The surface this binder covers is a patch of helices and loops with a greasy middle and a charged rim. In the middle lie the target's Trp16, Tyr17, Phe29, Leu32, His72 and Met76; around them stand its basic residues Arg20, Lys26, Arg36 and Arg60 and its acidic residues Asp33, Glu62, Asp65 and Glu68. The target is the ribonuclease VapC from an Acidobacteriota bacterium, one of a family known as the toxins of bacterial toxin–antitoxin systems. The structures are computed models, and every verdict on binding comes from a computed estimate of the interface, with nothing measured.

Target, VapC: MQLPSYVVDTSVAVKWYLQRDEANVKEAFRLLDDFRNRRCVLRAPELLLFEVANALASSRIEPSDLLEALDHLRSMEIELEAVRWQTLTKAVEIAHACGATVYDSYFLSLALETNSILVTADRAFLRRARGYSGITSLESLRLSS

The starting binder is a small helical protein of 63 residues that meets the target through its second and third helices.

Starting binder: FEEYLEKAQNEDLTYEEALQILFDFIDAADEFYKTHDYDDDDERYFNHLLLQIFKIVFIKMKE

Backbone model:
């Protein structure tokens, strides 16, 4: 029987490392618990590492803690996918159709390509991409579990 | 706030107990931001504690 597969984006991943002004932090930790206990698979593009690094660098976190957090994220064994041309070209189409960035749309493109569901906490992107079936909010995922 | 990290470091904790400590810390930090003046050093400290507690909880998630 196939495990559920989720793509996580930067808006979800930062909830593991930043406390201030983050909603649904408990839901983000529950998703990680499901992954750690093999109740689901977590995927992300390698782009996630750059975006989390940038988000933490822009926040109030000690530089040594930032490096430690990135090492911790890398060690979680989330399935990190290298950039692929076909995924990128589809992301461009999604970005145009939704009026969204290519960066946000790349996560959805990966989810569609891998028959996964993108879990996001970015309500603006979720609203813009509401025509796609492969995207859900972090909050909605908790309720369906 | 250091009491949350001290509690999490107790090797006899179950996973559920450790996770509850993490969530209690998150709730306490959120309440502090709502009820107190804070500065960049406070924020750095809370993010530091979050990281240390999370690392402990993450190890237990599979135990």
């Amino acid at each position: 029987m196939q495990l559920p597969s989720y793509v996580v984006d930067t808006s979800v991943a930062v909830k593991w490392y930043l406390q201030r002004d983050e909603a649904n932090v408990k839901e983000a930790f529950r998703l990680l618990d499901d992954f750690r206990n093999r109740r689901c698979v977590l995927r992300a593009p390698e782009l996630l590492l750059f975006e989390v690094a940038n988000a933490l660098a822009s926040s109030r976190i000690e530089p040594s803690d930032l490096l430690e957090a990135l090492d911790h994220l890398r060690s979680m064994e989330i399935e990190l996918e290298a950039v692929r041309w076909q995924t990128l070209t589809k992301a461009v189409e999604i970005a145009h159709a939704c009026g969204a960035t290519v960066y946000d749309s790349y996560f959805l493109s990966l989810a569609l390509e891998t028959n996964s569901i993108l879990v996001t906490a970015d309500r603006a992107f979720l609203r813009r991409a509401r025509g796609y079936s492969g995207i859900t909010s972090l909050e909605s995922l908790r309720l369906s579990s | 706030f250091e009491e949350y990290l001290e509690k999490a470091q107790n090797e006899d904790l179950t996973y559920e107990e450790a996770l509850q400590i993490l969530f209690d810390f998150i709730d306490a930090a959120d309440e502090f931001y709502k009820t107190h003046d804070y500065d960049d050093d406070d924020e750095r400290y809370f993010n530091h504690l979050l990281l240390q507690i999370f690392k402990i909880v993450f190890i237990k998630m599979k135990e």

In the starting model, the binder's Phe54 and Phe58, both on helix 3, sat over the greasy middle. Its Tyr15, on helix 2, hydrogen-bonded to the target's Asp33, and several charged side chains paired with the rim.

The first design carried F54H + F58D, two mutations one helical turn apart on helix 3. It was expected to be a stronger binder than the starting protein and became the parent. Phe54 had packed on target residues from Trp16 to Met76; His54 kept much of that contact and added hydrogen bonds to the backbone of Trp16 and to Arg36. Asp58 gave up Phe58's greasy contacts for a salt bridge with Arg36. The likely gain was in answering that arginine's charge, though the two mutations were not separated.

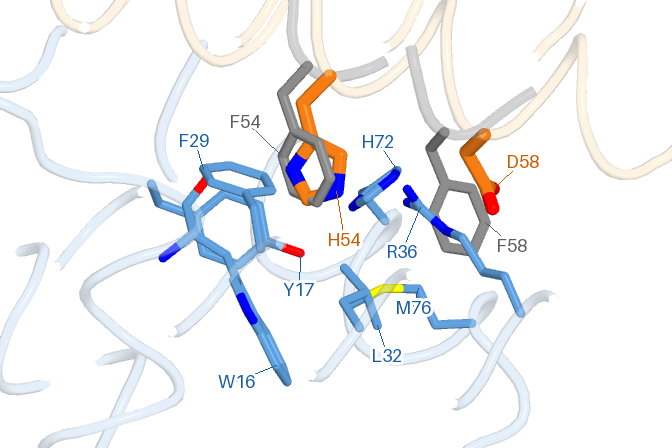
F54H and F58D beside the target's Trp16, Phe29, Arg36 and His72, with the old side chains in gray, the new ones in orange and the target's residues in blue. Only one of the repeated predictions is pictured each time, with dashes for its possible hydrogen bonds; some don't hold up in repeat predictions, and the text doesn't count them.

Next came A29L + E43D + H54M, the first on helix 2 and the others on helix 3. This design was expected to be a much weaker binder, so the parent stood. Leu29 still touched the target's Gln19, and Asp43 still paired with Arg20 but no longer reached Arg60. Met54 kept the packing on Trp16, Tyr17, Phe29 and His72 but, having no group suited to it, lost both of His54's hydrogen bonds. That loss may have contributed, alongside the other two changes.

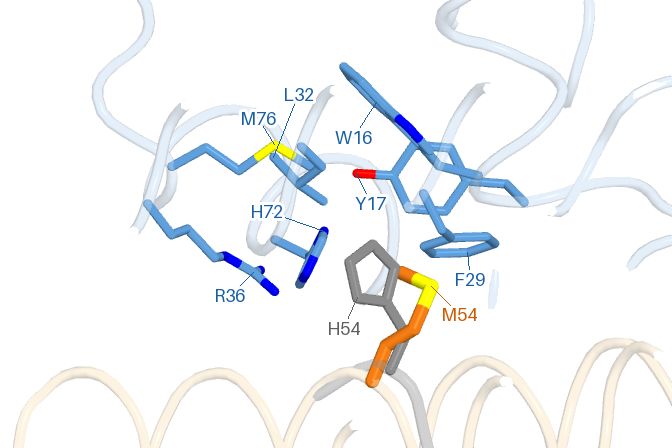
H54M, drawn with the target's Trp16, Tyr17, Phe29 and Arg36.

The third design combined Y15L + D27E on helix 2 with N47Y on helix 3. It too was expected to be a much weaker binder than the parent. Leu15 could not make the hydrogen bond that Tyr15 made to the target's Asp33, while Glu27 kept Asp27's salt bridge with Lys26. Tyr47 left Leu18 and the backbones of Gln19 and Arg60 for Tyr17, Ile61 and Asp65. The lost polar contact at Asp33 is a plausible part of the cause, but the large change at position 47 is another.

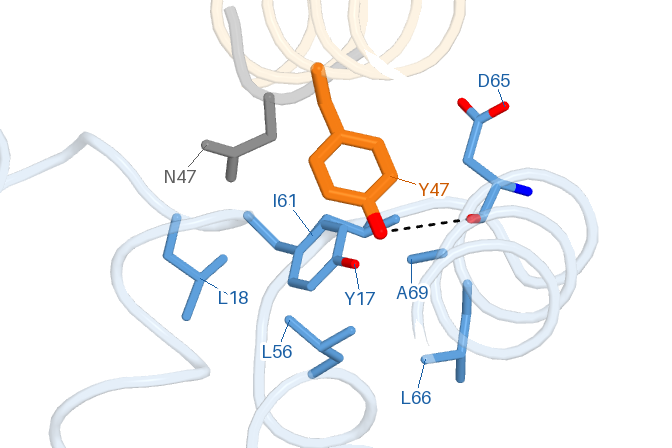
N47Y near the target's Tyr17, Leu18, Ile61 and Asp65.

A29V + E43V then placed a valine on each of the two helices. The design was expected to be a stronger binder and became the new parent. Val29 rested on the target's Gln19, as Ala29 had. Val43 still packed on Arg20 and Arg60 but gave up Glu43's salt bridge with Arg20. The contacts do not explain the improvement, since the clearest change among them is a loss.

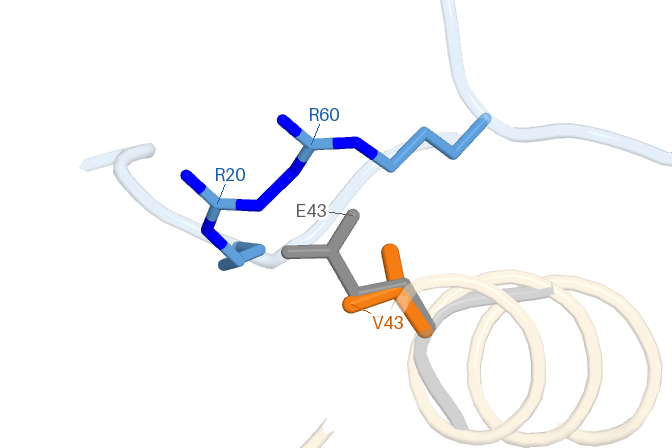
E43V facing the target's Arg20 and Arg60.

Four mutations followed together: F23T on helix 2 and H48L + L50Y + M61L on helix 3. The design was expected to be a much weaker binder, and the parent was kept. In the parent, Phe23 packed on the target's Lys26, Phe29 and Arg30, His48 hydrogen-bonded to Asp65, Leu50 covered Tyr17, Leu18 and Phe29, and Met61 lay against Arg36 and Asn37. The model of the new design was too uncertain to show what replaced these contacts, so no single change can be blamed.

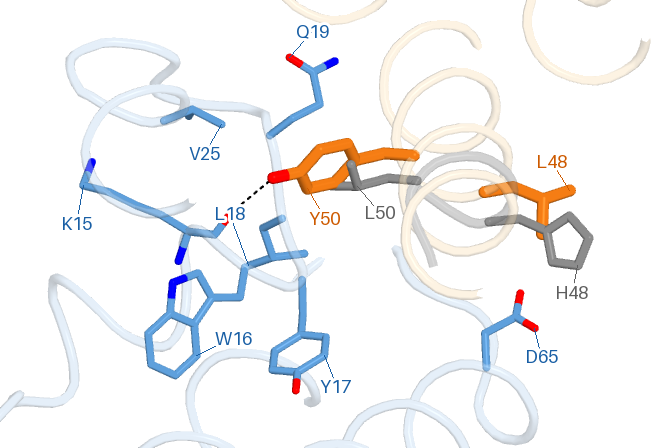
L50Y and H48L, with the target's Tyr17, Leu18, Gln19 and Asp65 among the residues drawn.

Two helix 2 tyrosines were replaced in Y15I + Y33N. Again the design was expected to be a much weaker binder than the parent. Ile15 made only slight contact with the target's Asp33, where Tyr15 had hydrogen-bonded, and Asn33 lost Tyr33's packing on Arg20. An aliphatic side chain cannot answer an aspartate as a tyrosine hydroxyl can, which may be part of the reason.

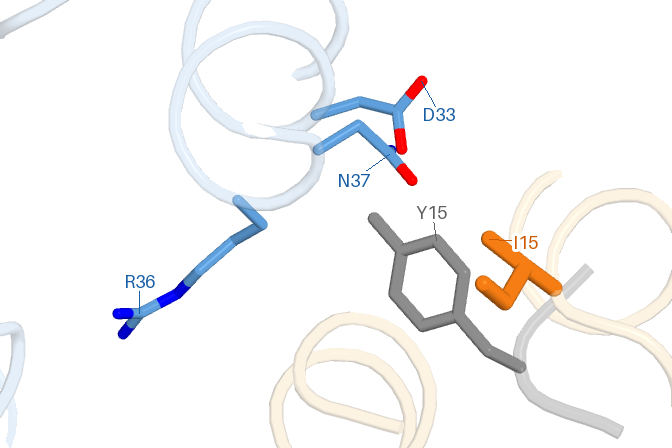
Y15I beside the target's Asp33, Arg36 and Asn37.

The next design held Y15F + L22V + D27N on helix 2 and R44F on helix 3. It was expected to be a much weaker binder, leaving the parent in place. Phe15, which differs from tyrosine only by the missing hydroxyl, lost its steady contact with the target. Asn27 kept a hydrogen bond to the target's Lys26 but not the salt bridge, while Val22 and Phe44 touched the same residues as before. Losing polar partners on helix 2 probably hurt, though the shares cannot be divided.

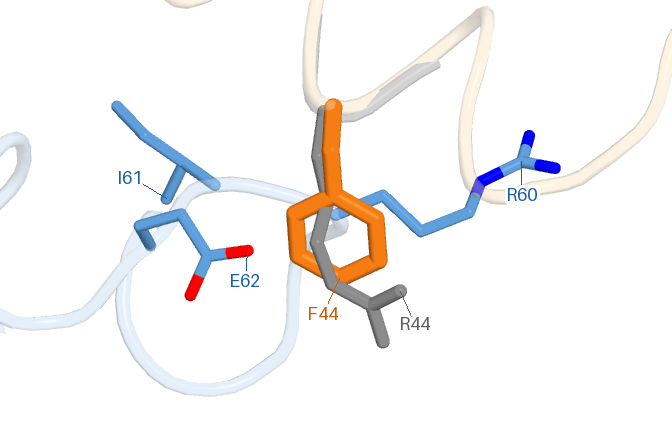
R44F next to the target's Arg60, Ile61 and Glu62.

Y4F + A28E, on helices 1 and 2, were then joined by H54W + K55N on helix 3. The outcome was the same: a much weaker binder was expected. Positions 4 and 28 touched nothing on the target before or after. Trp54 packed on Phe29, Leu32 and His72 but lost His54's hydrogen bonds to Arg36 and the Trp16 backbone, and Asn55 replaced Lys55's salt bridge with Glu68 by a hydrogen bond. As with methionine at position 54, the loss of those two hydrogen bonds may have mattered.

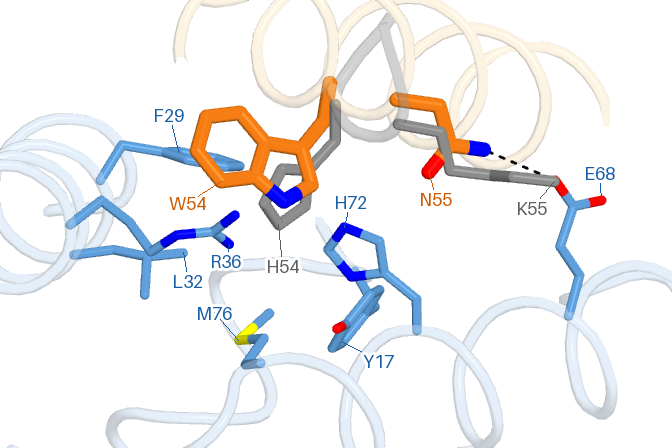
H54W and K55N among the target's Phe29, Leu32, Glu68 and His72.

In Y15H + L19I + F23Y + R44G, three mutations fell on helix 2 and one on helix 3. This design was expected to be a weaker binder, by a plain rather than a large margin, and was not carried forward. His15 kept the hydrogen bond to the target's Asp33. Ile19 lost contact with Asp33, Tyr23 kept Lys26 but not Phe29 or Arg30, and Gly44, with no side chain to offer, scarcely met Arg60. Reduced packing across several positions is a reasonable inference.

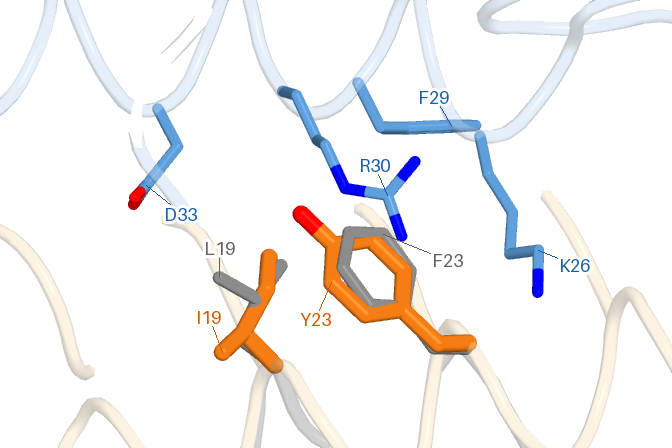
F23Y and L19I near the target's Lys26, Phe29, Arg30 and Asp33.

L19I returned in the next design, L19I + Y33S + V43L + L51S, the last two being on helix 3. It was expected to be a much weaker binder than the parent. Leu51 had packed on the target's Tyr17, Asp65 and Ala69, a greasy role that a small, polar serine suits poorly. That is only a suspicion, because the model placed none of the new side chains reliably.

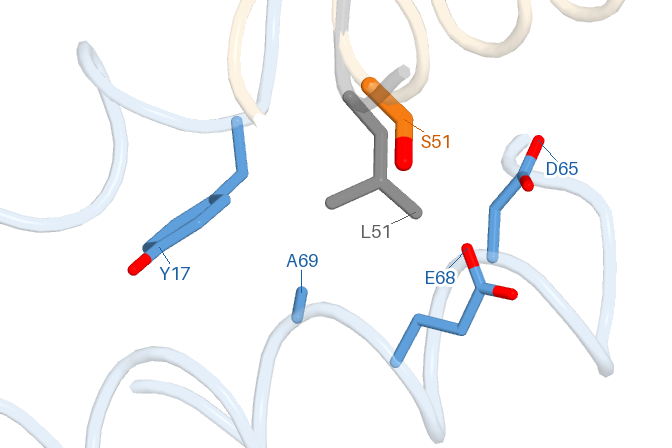
L51S, drawn with the target's Tyr17, Asp65, Glu68 and Ala69.

D27E + D30Q on helix 2 were tried with R44W + L51G on helix 3. Here as well, a much weaker binder was expected. Glu27 held its salt bridge with the target's Lys26, and Trp44 met the same residues as Arg44. Gln30, however, lost Asp30's hydrogen bond to Gln19, and Gly51 left the target uncovered where Leu51 had been. The gap at position 51 is a likely contributor.

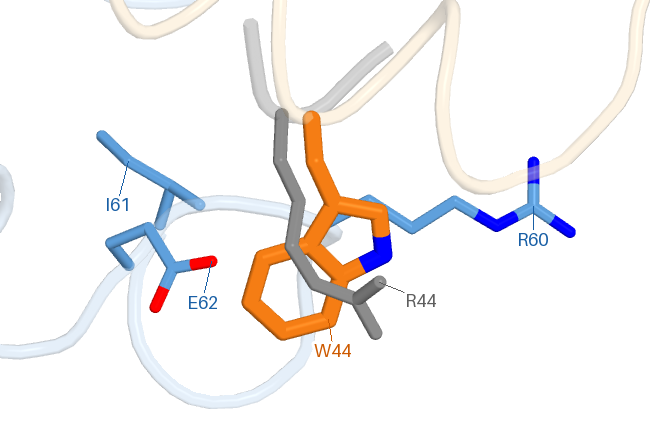
R44W beside the target's Arg60, Ile61 and Glu62.

One helix 2 mutation and two on helix 3 made up F23L + N47D + K55I. This design was expected to be a stronger binder and became the parent. Leu23 kept contact with the target's Lys26 but not with Phe29 or Arg30. Asp47 lost Asn47's hydrogen bonds to the backbones of Gln19 and Arg60, and Ile55 exchanged Lys55's salt bridge with Glu68 for packing on Glu68 and His72. More contacts went than came, so they do not account for the gain.

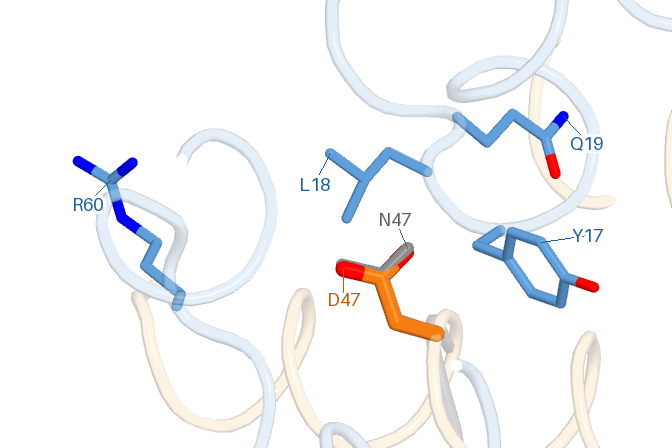
N47D facing the target's Tyr17, Leu18, Gln19 and Arg60.

D12N + D39S, both in loops, accompanied Q52R on helix 3. The design was expected to bind about as well as the parent, which was retained. Neither loop residue touched the target. Arg52 turned Gln52's hydrogen bond to Glu68 into a salt bridge, a sensible pairing of charges that brought no clear predicted benefit here.

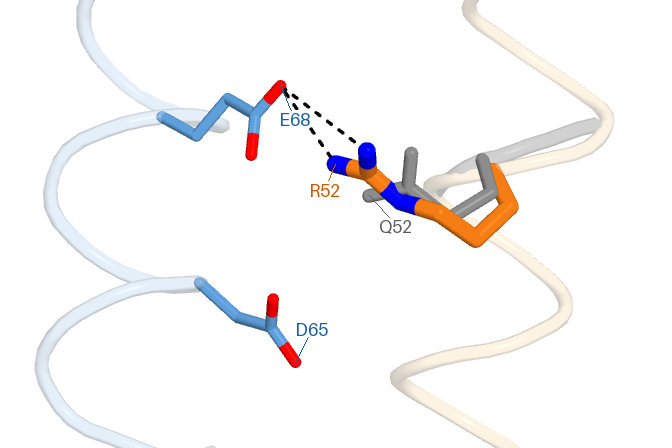
Q52R with the target's Asp65 and Glu68.

L19F + I26V, both on helix 2, also left the expected binding about level, and the parent stayed. Phe19 reached the target's Phe29 and Arg30 as well as Asp33. Val26, one carbon smaller than isoleucine, kept its packing and its backbone hydrogen bond to Gln19, which fits the small effect.

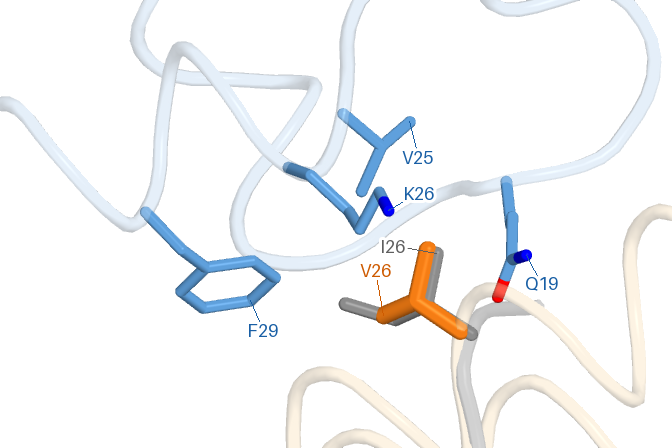
I26V close to the target's Gln19, Val25, Lys26 and Phe29.

Y38F, in the loop before helix 3, was paired with L51Y. The design was expected to be a weaker binder than the parent. Phe38 still packed on the target's Arg20. Tyr51 gained His72 and a hydrogen bond to the backbone of Glu68 but lost Asp65, while the unchanged Gln52 and Ile55 lost their contacts with Glu68. The bulkier ring may have disturbed its neighbors.

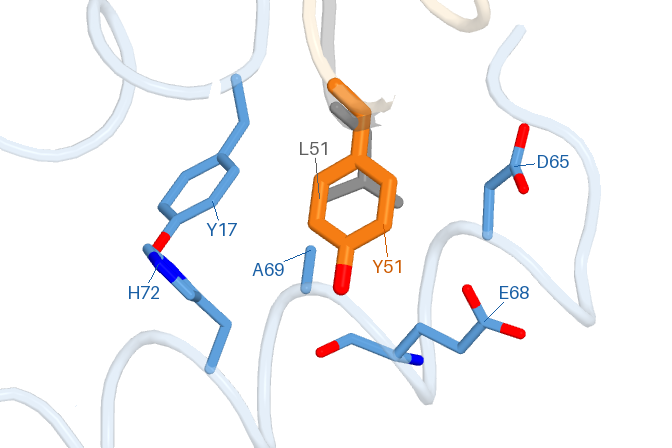
L51Y among the target's Tyr17, Glu68, Ala69 and His72.

F25Y + Q52R put one mutation on each main helix. Once more the expected binding was about the same, and the parent was unchanged. Tyr25, like Phe25, made only marginal contact with the target's Gln19, and Arg52 again formed its salt bridge with Glu68.

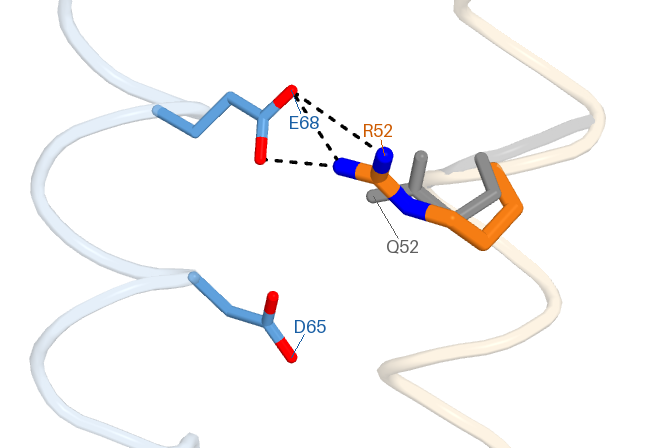
Q52R, shown again with the target's Asp65 and Glu68.

F1M + D12N + I26V + Q52R gathered two mutations away from the interface and two within it. The design was expected to be a stronger binder, and all four mutations passed into the new parent. Met1 and Asn12 touched nothing on the target. Val26 kept its backbone hydrogen bond and also packed on Gln19, and Arg52 paired with Glu68. Since the last three had each appeared in a design that merely matched its parent, the contacts leave the source of the gain open.

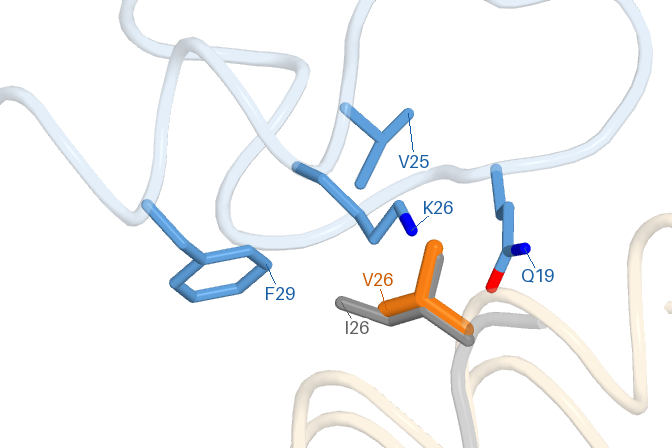
I26V in its second appearance, with the target's Gln19, Val25, Lys26 and Phe29.

Four helix 3 positions changed in R44W + D47Y + R52Y + I55H. This design was expected to be a much weaker binder, and the parent remained. Trp44 and Tyr52 gave up salt bridges with the target's Glu62 and Glu68, His55 kept His72 but lost Glu68, and Tyr47 moved to Tyr17, Ile61 and Asp65. Removing two arginines that faced acidic residues probably cost binding, though the other changes came with them.

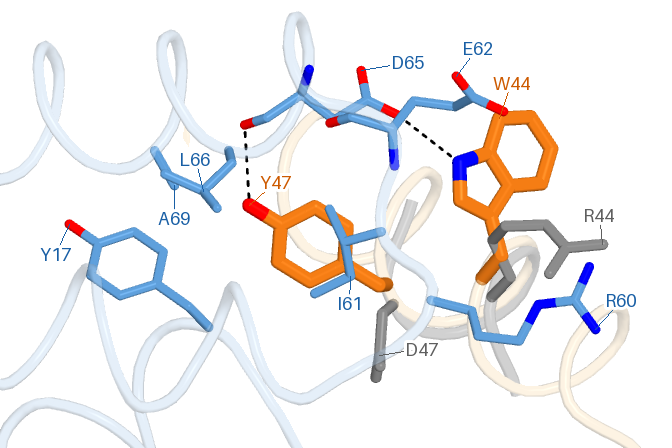
D47Y and R44W near the target's Tyr17, Ile61, Glu62 and Asp65.

The best design overall was therefore the one that introduced F1M + D12N + I26V + Q52R on top of the earlier gains. It was expected to be a much stronger binder than the starting protein.

Final binder: MEEYLEKAQNENLTYEEALQILLDFVDAVDEFYKTHDYDDDDVRYFDHLLLRIHIIVDIKMKE

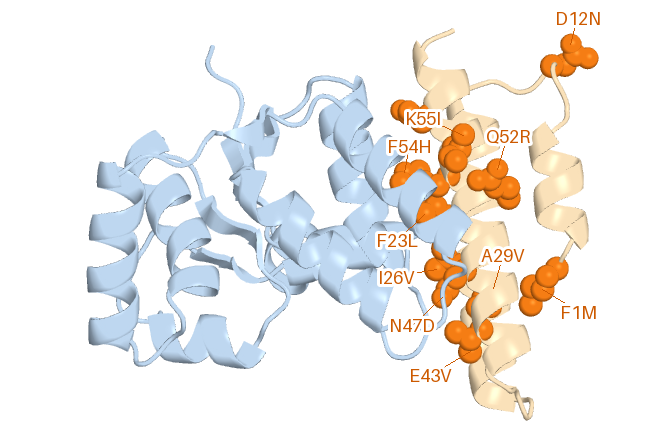
The whole final complex, with the target in pale blue, the binder in pale orange and the side chains that differ from the start as orange spheres.

For this target, the predictions favor a binder that covers the greasy middle while answering the charges around it. On helix 3, they favor a leucine at position 51, against the target's Tyr17 and Ala69: serine, glycine and tyrosine there all came in weaker designs. At position 54 they favor histidine, which can pack and also hydrogen-bond to Arg36 and the Trp16 backbone; methionine and tryptophan kept packing but lost those bonds. Asp58 suits Arg36, and Arg52 suits Glu68, although the arginine alone has not been shown to help.

On helix 2, Tyr15 is the side chain to keep against Asp33, since leucine, isoleucine, phenylalanine and histidine all came in weaker designs. An acid at position 27 pairs with Lys26, and valine serves well at position 26. Small aliphatic residues at 29 and 43, leucine at 23 and isoleucine at 55 belonged to improved designs, but always in company.

What the predictions advise against is a tyrosine at position 47, which came in much weaker designs both times, and the loss of Arg44, whose replacements by phenylalanine, glycine and tryptophan never accompanied a gain. These cautions are provisional, because every one of those designs changed other positions too.